# Designing a Minibinder Against a DUF1493 Family Protein, Step by Step

The target is a DUF1493 family protein from Cytophagales, and the sequence shown may be only one domain of it. The binder is a minibinder of 83 residues.

Target sequence: MTVHERQELKEMIEYEIGGQIPENPIFFDDLGIGGDDCIELMHRIAVKYGIEMTSYSPRHYHETEQEAVMWPFVKVDRPFKEFDFNHLIDVIDQKRWYEPNPSA

Starting design: MELREKLEALIEAAERGEEEEALRYLKQVASYVYRETYRARRAGEPPPFSREAYLIFLELKFYKGPPVLDSPPVARRFLAALP

The predicted pose of the binder on its target:
Amino acid sequence: MTVHERQELKEMIEYEIGGQIPENPIFFDDLGIGGDDCIELMHRIAVKYGIEMTSYSPRHYHETEQEAVMWPFVKVDRPFKEFDFNHLIDVIDQKRWYEPNPSA
Amino acid sequence: MELREKLEALIEAAERGEEEEALRYLKQVASYVYRETYRARRAGEPPPFSREAYLIFLELKFYKGPPVLDSPPVARRFLAALP
């Protein structure tokens, strides 16, 4: 069921970044996007797969667009969370965002 | 240098009026810059681009909107600012 969807998702992401992605990329460092590009990508994924994104906070995972403008030269002091492609697949299967750092 | 090649491809495509091709190269330029910057940060190294080069890159990234075909002057400035 998810094999075709996994391939479609991979192709959608590759189109958005203009190149290929590794097999299990870490969002977002391995994609080479930042700021509003990250927000836009996650929005397109959420719309495509009907995901409830209420618990998703972009600032937990990447710099804001204002911070991205300043980033190499002004250090952002907050820690960023990460998630991988497998987590995203699980979120799509559940139709609801949940944080990748489970206590279970 | 891979970044220079991508910038030259962007300029060439934009000057030929190839909007989708130019946009693809611009996305690849942006991906390269962010990947190099993230790699340096994870390795505890200084940013791989000067502040001036990075500011020009951010101006160039703006052309991912409709006027990508107008990007060559800014793309040439970015090329000139690279080490």

Every structure and every effect on binding described below is the output of a structure prediction model; nothing here has been measured in a laboratory.

## 1. K27M/R42K

Both mutations fall on helix 2 of the binder, and the starting design serves as the first best design so far. The K27 side chain hydrogen-bonds to the backbone of the target's Y15 and lies against the target's E16, I17 and G18. R42 only grazes the target's D29. K27M removes a positive charge, while R42K keeps one.

The double mutant underperforms in silico, and the best design so far stays as it is. The model no longer places the binder with any confidence, so there are no new contacts to read. A likely factor is that methionine, being uncharged and nonpolar, cannot replace lysine's polar contact, though R42K may contribute.

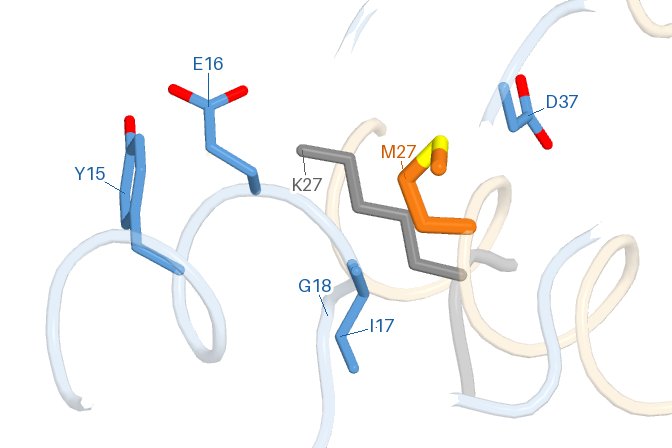
Close-up of K27M, with the old side chain in gray, the new one in orange and the target's Y15, E16, I17, G18 and D37 in blue. Each close-up shows one of several predicted models, with close polar atoms joined by dashes; the text goes by what most predictions agree on, which may be fewer bonds.

## 2. P66A

This single mutation is in a loop near the end of helix 3. P66 has no steady contact with the target, so the change trades a rigid residue for a small, more flexible one away from the interface.

The calculation is indifferent: the mutant ranks about level with the best design so far, which is kept. A66 makes no steady contact either. Elsewhere, S31 now hydrogen-bonds through its side chain to the backbone of the target's G32, Y34 hydrogen-bonds to the target's E65, and A40 rather than T37 rests on the target's W71. Y34 also loses its packing on G32. These small exchanges seem to balance out, as might be expected from a site that does not touch the target.

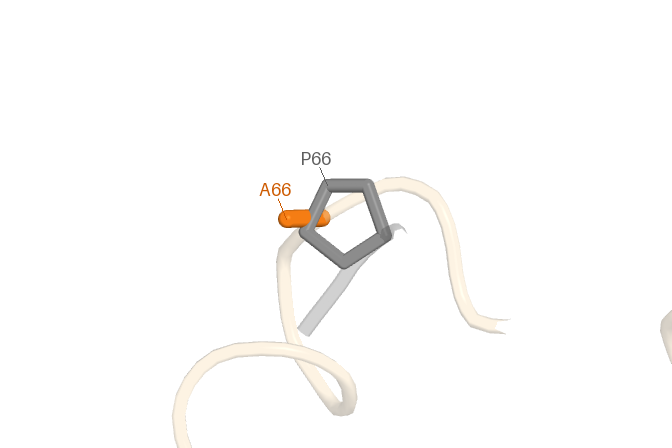
Close-up of P66A, where no target residue is close enough to be drawn.

## 3. E20L/K27W/F49Y

K27, with its contacts to the target's Y15, E16, I17 and G18, changes again, this time to a large aromatic residue. E20, also on helix 2, sits at the edge of the target's Y15, and F49, in the loop before helix 3, just reaches the target's F73.

This combination is disfavored by the calculation, and the best design so far is retained. The binder has no dependable placement, so the fate of each contact is unknown. Tryptophan, like methionine in step 1, lacks lysine's positive charge, which may matter here. The other two mutations could share the blame.

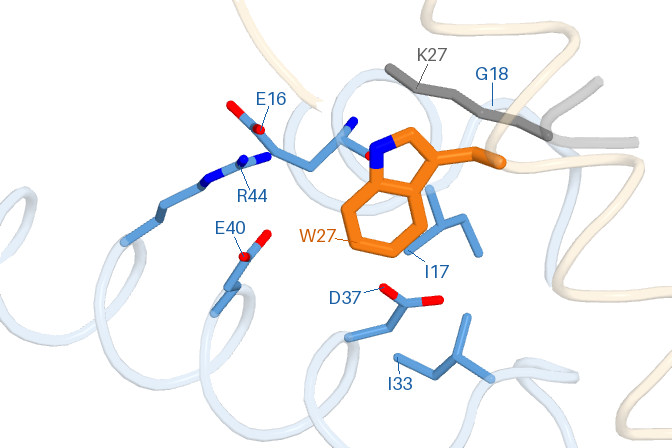
Close-up of K27W, showing the target's E16, I17, G18, I33, D37, E40 and R44.

## 4. Y34N/I56K/L60A

Y34, on helix 2, packs against the target's loop at G32, I33 and G34. I56 and L60 are on helix 3 and have no steady contact with the target. The mutations put a smaller polar residue at 34, a charge at 56 and a much smaller side chain at 60.

The triple mutant underperforms in silico and is set aside. The prediction gives no reliable arrangement of the two chains. I56 and L60 are greasy residues that do not face the target, so they may help hold the binder itself together, and disturbing them could be harmful. The result therefore says little about Y34N alone.

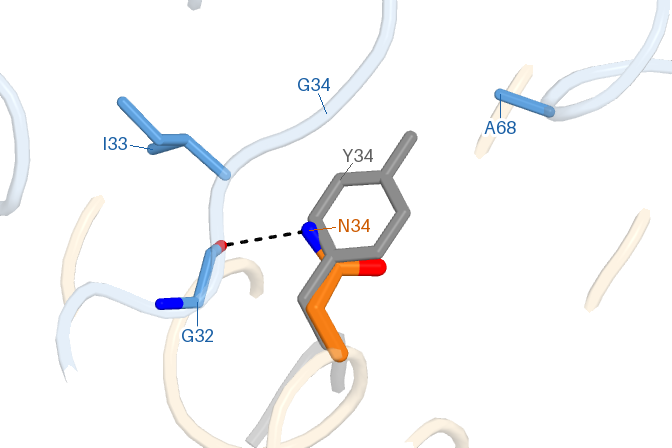
Close-up of Y34N, showing the target's G32, I33, G34 and A68.

## 5. S50V/R51I/K64N

S50 lies in the loop leading into helix 3 and lightly meets the target's F73. R51, at the start of that helix, packs on the same F73. K64, in the loop after helix 3, forms a salt bridge with the target's D37. R51I and K64N each remove a positive charge.

The modelled interface deteriorates, and the best design so far is unchanged. No trustworthy placement comes out of the model. Asparagine cannot form the salt bridge that K64 makes with D37, which is one plausible cost, but the three mutations cannot be separated.

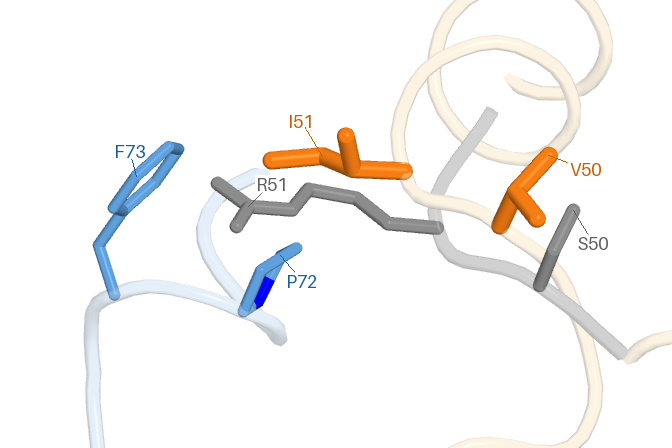
Close-up of R51I and S50V, showing the target's P72 and F73.

## 6. R35Q/K64R

R35, on helix 2, hydrogen-bonds through its side chain to the backbone of the target's D30 and packs on G32. K64 again starts from its salt bridge with the target's D37. R35Q keeps polarity but loses charge; K64R keeps the charge.

The pair is disfavored by the calculation, so neither mutation is carried forward. Once more the binder cannot be placed with confidence. Since K64R preserves the charge facing D37, the loss of charge at position 35, close to the acidic D30, is the more natural suspect, though it is not proven.

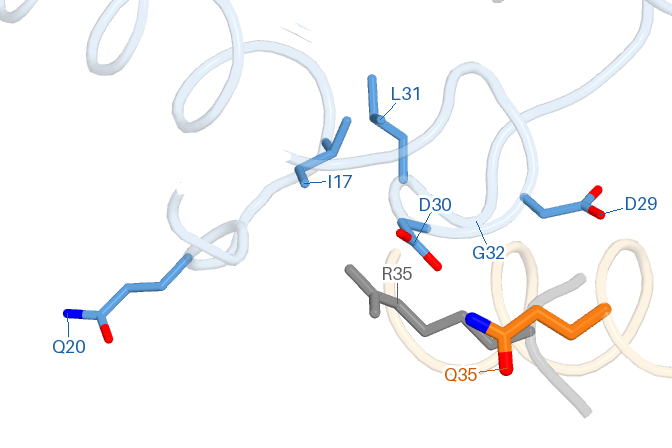
Close-up of R35Q, showing the target's I17, Q20, D29, D30, L31 and G32.

## 7. R24N/K27A

Both residues are on helix 2. R24 lightly meets the target's G18, and K27 holds its hydrogen bond to the backbone of Y15 and its packing on E16, I17 and G18. Each mutation shortens the side chain and removes a positive charge.

The double mutant underperforms in silico, leaving the best design so far in place. There is no confident arrangement to inspect. Alanine joins methionine and tryptophan as an uncharged replacement for K27 that appears in a losing set, which fits a need for lysine's charge. R24N may also play a part.

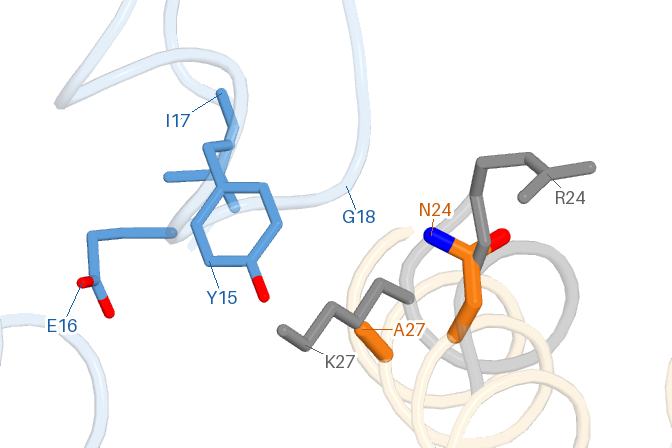
Close-up of K27A and R24N, showing the target's Y15, E16, I17 and G18.

## 8. Y34G

Position 34 changes alone. Y34 packs on the target's G32, I33 and G34, and glycine removes its whole side chain.

The mutant outperforms the best design so far by a wide margin in silico and replaces it; Y34G is carried forward. G34 now just meets the target's G32. Around it, R24 packs on G18, S31 packs on I17, and the backbones of Q28 and the target's I17 hydrogen-bond to each other. In exchange, R35 loses its hydrogen bond to the backbone of D30, and K61 loses a salt bridge with D37. A likely reason is size: without the bulky tyrosine, helix 2 may fit better against the target.

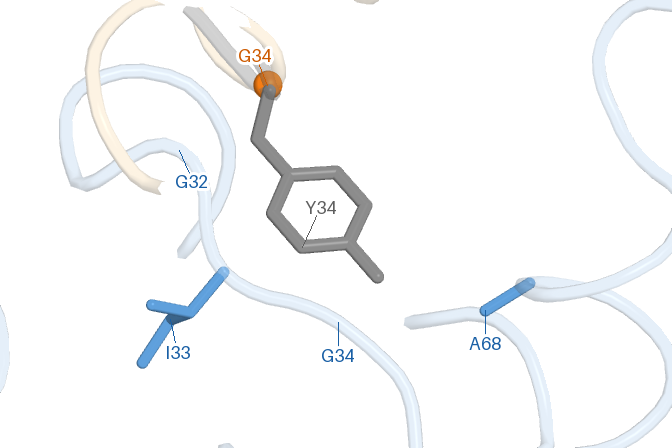
Close-up of Y34G, showing the target's G32, I33, G34 and A68.

## 9. G34S/R35I

These neighbors are on helix 2. G34 lightly meets the target's G32, while R35 packs on D30, L31 and G32. The mutations return a small side chain to position 34 and replace a charged residue with a greasy one at 35.

The modelled interface deteriorates severely, and the best design so far, with G34 and R35, stands. The binder loses any confident placement. Isoleucine cannot offer a positive charge beside D30, and serine adds back some bulk; either could be responsible.

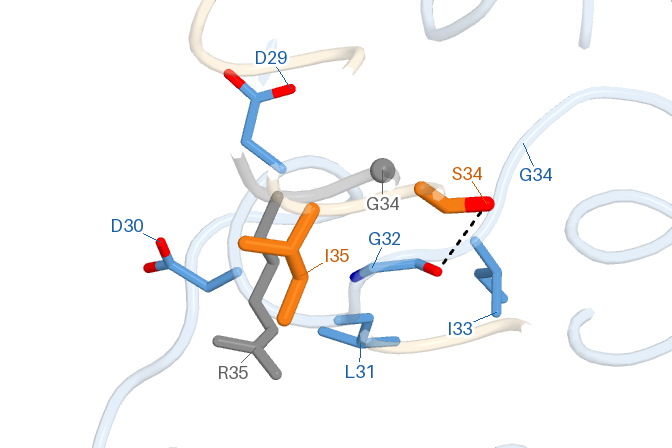
Close-up of R35I and G34S, showing the target's D29, D30, L31, G32, I33 and G34.

## 10. S31M/R41S/Y54W

S31, on helix 2, packs on the target's I17 and hydrogen-bonds through its side chain to the backbone of L31. R41, farther along the helix, forms salt bridges with D29 and E63 and packs on W71 and F80. Y54, on helix 3, hydrogen-bonds through its side chain to the backbone of W71 and packs on W71, P72 and F73.

The triple mutant is strongly disfavored by the calculation and is dropped. The binder settles in a different position: M31 packs on G19, S41 keeps only W71, and W54 hydrogen-bonds to the backbone of A68. R35 regains its hydrogen bond to the backbone of D30, Y38 reaches G34 and A40 reaches W71, but R24 leaves G18, K27 leaves I17, and the backbone pairing of Q28 with I17 is gone. Larger side chains at 31 and 54 may force the shift, but the contacts do not single out a culprit.

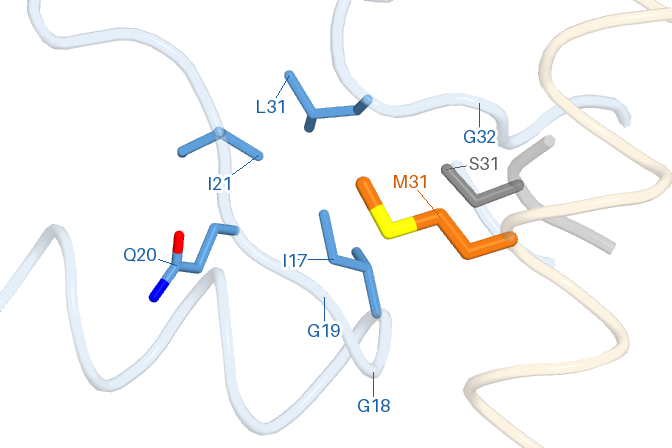
Close-up of S31M, showing the target's I17, G18, G19, Q20, I21, L31 and G32.

## 11. R41A/P47E

R41 again starts from salt bridges with the target's D29 and E63 and packing on W71 and F80. P47, in the loop between helices 2 and 3, packs on P72 and F73. One mutation removes a charge, and the other adds a negative one.

The pair outperforms the best design so far in silico, and both mutations are carried forward. A41 still packs on W71. E47 hydrogen-bonds to W71 and both packs on and forms a salt bridge with K75. R42 now packs on F80, while R51 packs on P72 and hydrogen-bonds through its side chain to that residue's backbone; Y54 gives up F73. The opposite charges of E47 and K75 offer a plausible reason, although the two mutations are not tested apart.

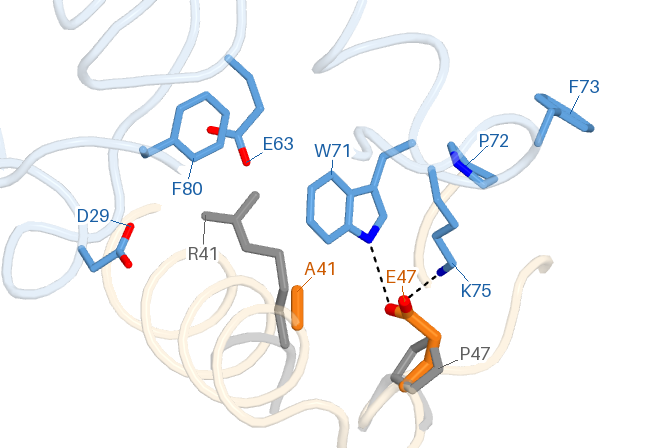
Close-up of R41A and P47E, showing the target's D29, E63, W71, P72, F73, K75 and F80.

## 12. Y38R/L55M

Y38, in the middle of helix 2, packs on the target's D29, G32, I33, E63 and W71. L55, on helix 3, packs on P72 and F73. The first mutation exchanges an aromatic ring for a long charged chain; the second exchanges one greasy residue for another.

The calculation sees little difference, so the best design so far keeps Y38 and L55. R38 packs on D29, forms salt bridges with D29 and E63, and hydrogen-bonds to the backbone of I33, while M55 keeps L55's contacts. R42 loses F80 and R51 loses its packing on P72. The new charge pairs probably make up for the lost aromatic packing.

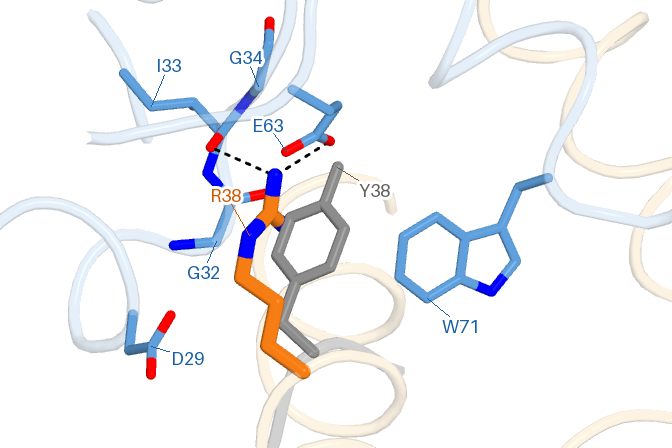
Close-up of Y38R, showing the target's D29, G32, I33, G34, E63 and W71.

## 13. K6L/K61R/D70E

None of the three original residues has a steady contact with the target. K6 is on helix 1, K61 on helix 3 and D70 on helix 4. K61R and D70E preserve charge, whereas K6L replaces a charge with a greasy side chain.

The modelled interface improves, and all three mutations join the best design so far. R61 forms a salt bridge with the target's E65; L6 and E70 still touch nothing on the target, and R24 loses its packing on G18. The new charge pair is the visible gain at the interface, but K6L and D70E may help in ways the contacts do not show.

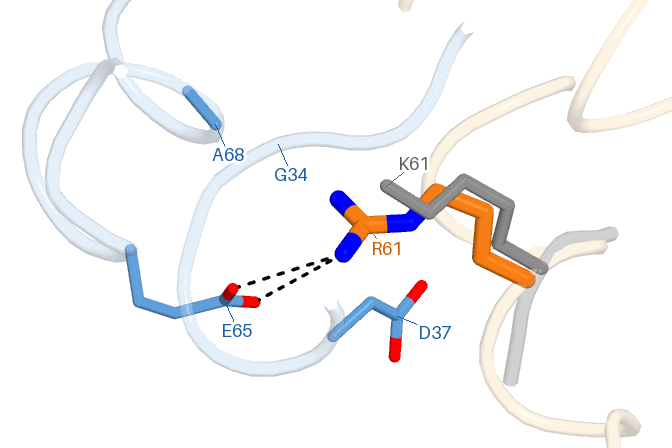
Close-up of K61R, showing the target's G34, D37, E65 and A68.

## 14. R24H/L58V

R24, on helix 2, lightly meets the target's G18, and L58, on helix 3, packs on V69. Both mutations shorten the side chain.

The double mutant underperforms by a wide margin in silico and is not kept. The binder shifts: H24 packs on Y15, and V58 meets M70, P72 and F73 instead of V69. K27 loses its contacts with Y15, I17 and G18 and pairs with E40, while R35 moves to I17 and Y38 to D30. The smaller valine may fill the space beside V69 less well, but R24H could equally contribute.

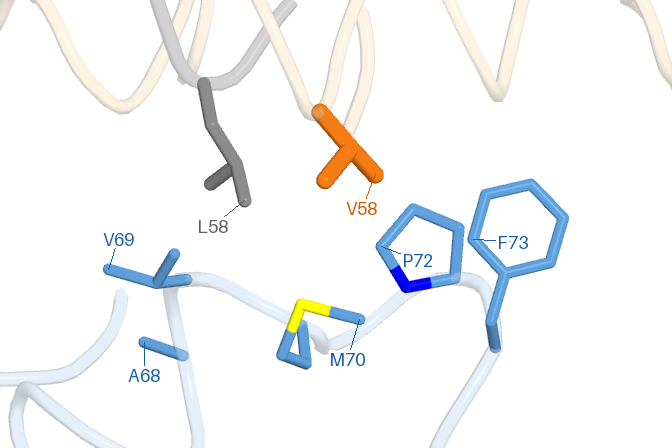
Close-up of L58V, showing the target's A68, V69, M70, P72 and F73.

## 15. Y38N/E47W

Y38 packs on the target's D29, G32, I33, E63 and W71, and E47 hydrogen-bonds to W71 and forms a salt bridge with K75. The mutations put a short polar residue at 38 and a large aromatic one at 47.

The pair is heavily disfavored by the calculation, leaving Y38 and E47 in the best design so far. N38 keeps only D29, through packing and a hydrogen bond, and W47 packs on W71 and P72 without the salt bridge. S31 leaves I17, R42 leaves F80, and R51 loses its hydrogen bond to the backbone of P72. Asparagine is probably too small to cover what tyrosine covers, and tryptophan has no charge to offer K75.

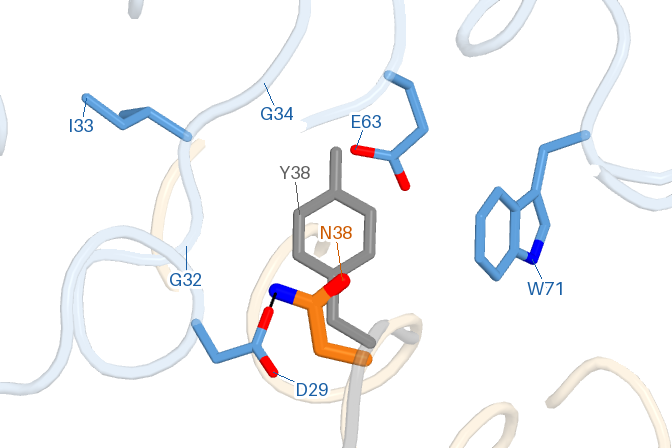
Close-up of Y38N, showing the target's D29, G32, I33, G34, E63 and W71.

## 16. R35I/R61K

R35 packs on the target's D30 and G32, and R61 forms a salt bridge with E65. R35I removes a charge, while R61K keeps it on a different side chain.

The double mutant underperforms in silico, and both arginines remain. I35 packs on D30 and L31, K61 only skims D37, and S31 loses I17. Two charged contacts are weakened at once, which probably explains the result, but not how much each mutation costs.

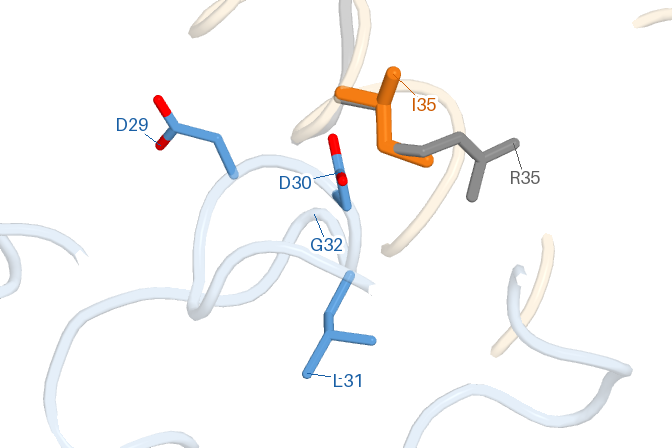
Close-up of R35I, showing the target's D29, D30, L31 and G32.

## 17. R35A/R61I

The same two arginines change again, from the same contacts with D30, G32 and E65. This time both positions lose their charge, and position 35 also loses most of its size.

The modelled interface deteriorates badly, and the best design so far is unchanged. The model offers no confident placement. The loss of both positive charges next to an acidic part of the target is a reasonable explanation.

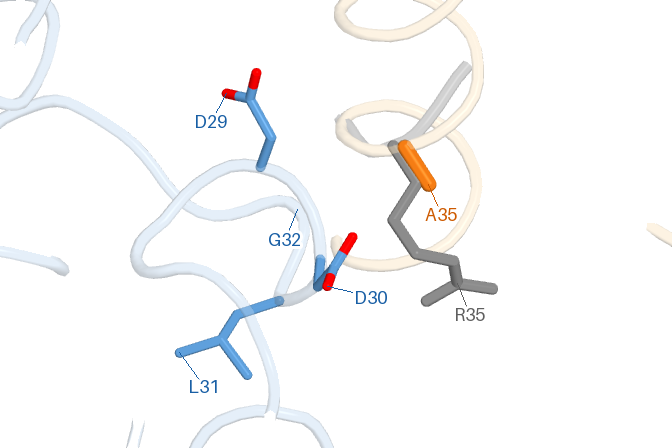
Close-up of R35A, with the variant laid onto the earlier design's pose, showing the target's D29, D30, L31 and G32.

## The final design

The overall best is the design reached in step 13, which carries K6L, Y34G, R41A, P47E, K61R and D70E. It is predicted to be far better than the starting design, with a confidently modelled interface.

Final design: MELRELLEALIEAAERGEEEEALRYLKQVASYVGRETYRAARAGEPEPFSREAYLIFLELRFYKGPPVLESPPVARRFLAALP

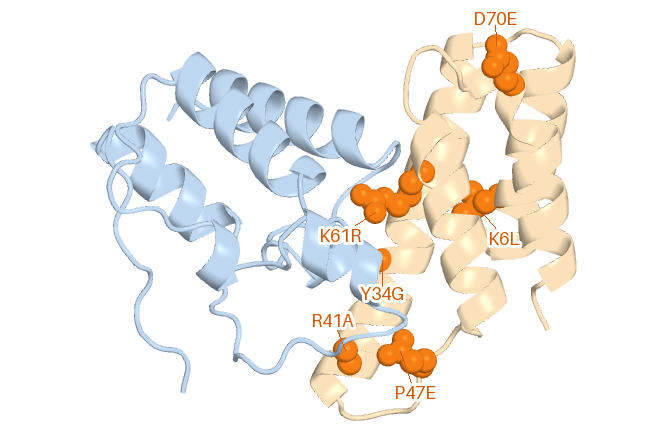
The whole final complex, with the target in pale blue, the binder in pale orange and the side chains that differ from the start as orange spheres.

## What this target wants from a binder

The predictions favor a binder that lays helix 2 across the target and supports it with helix 3. At the target's Y15 to G18, they favor lysine at position 27: methionine, tryptophan and alanine all appear in losing sets, though never alone. Near D30, they favor arginine at 35, since glutamine, isoleucine and alanine all accompany losses, again always with other mutations.

Position 34 gives the clearest lesson because Y34G is tested alone: beside the target's G32, the predictions favor no side chain at all. Asparagine and serine there both appear in losing sets.

Position 38 appears to need reach. Tyrosine covers D29, I33, E63 and W71, and arginine does about as well by pairing with the acids, whereas the short asparagine appears in a much worse design. Position 41 can be a small alanine against W71, at least alongside E47. Its neighbor R42 forms salt bridges with D29 and E63 in the final model.

On the other side of W71, an acid at 47 suits K75, and greasy or aromatic residues at 54, 55 and 58 suit W71, P72, F73 and V69. Methionine is tolerated at 55. Basic residues at 61 and 64 face E65 and D37, with arginine at 61 present in the best design.

The predictions advise against removing positive charge near the target's acids, placing bulk beside G32, and shortening side chains that cover a broad patch. Most of these lessons come from combined mutations, so single changes at 27, 35, 47 and 61 would be the most informative to examine next.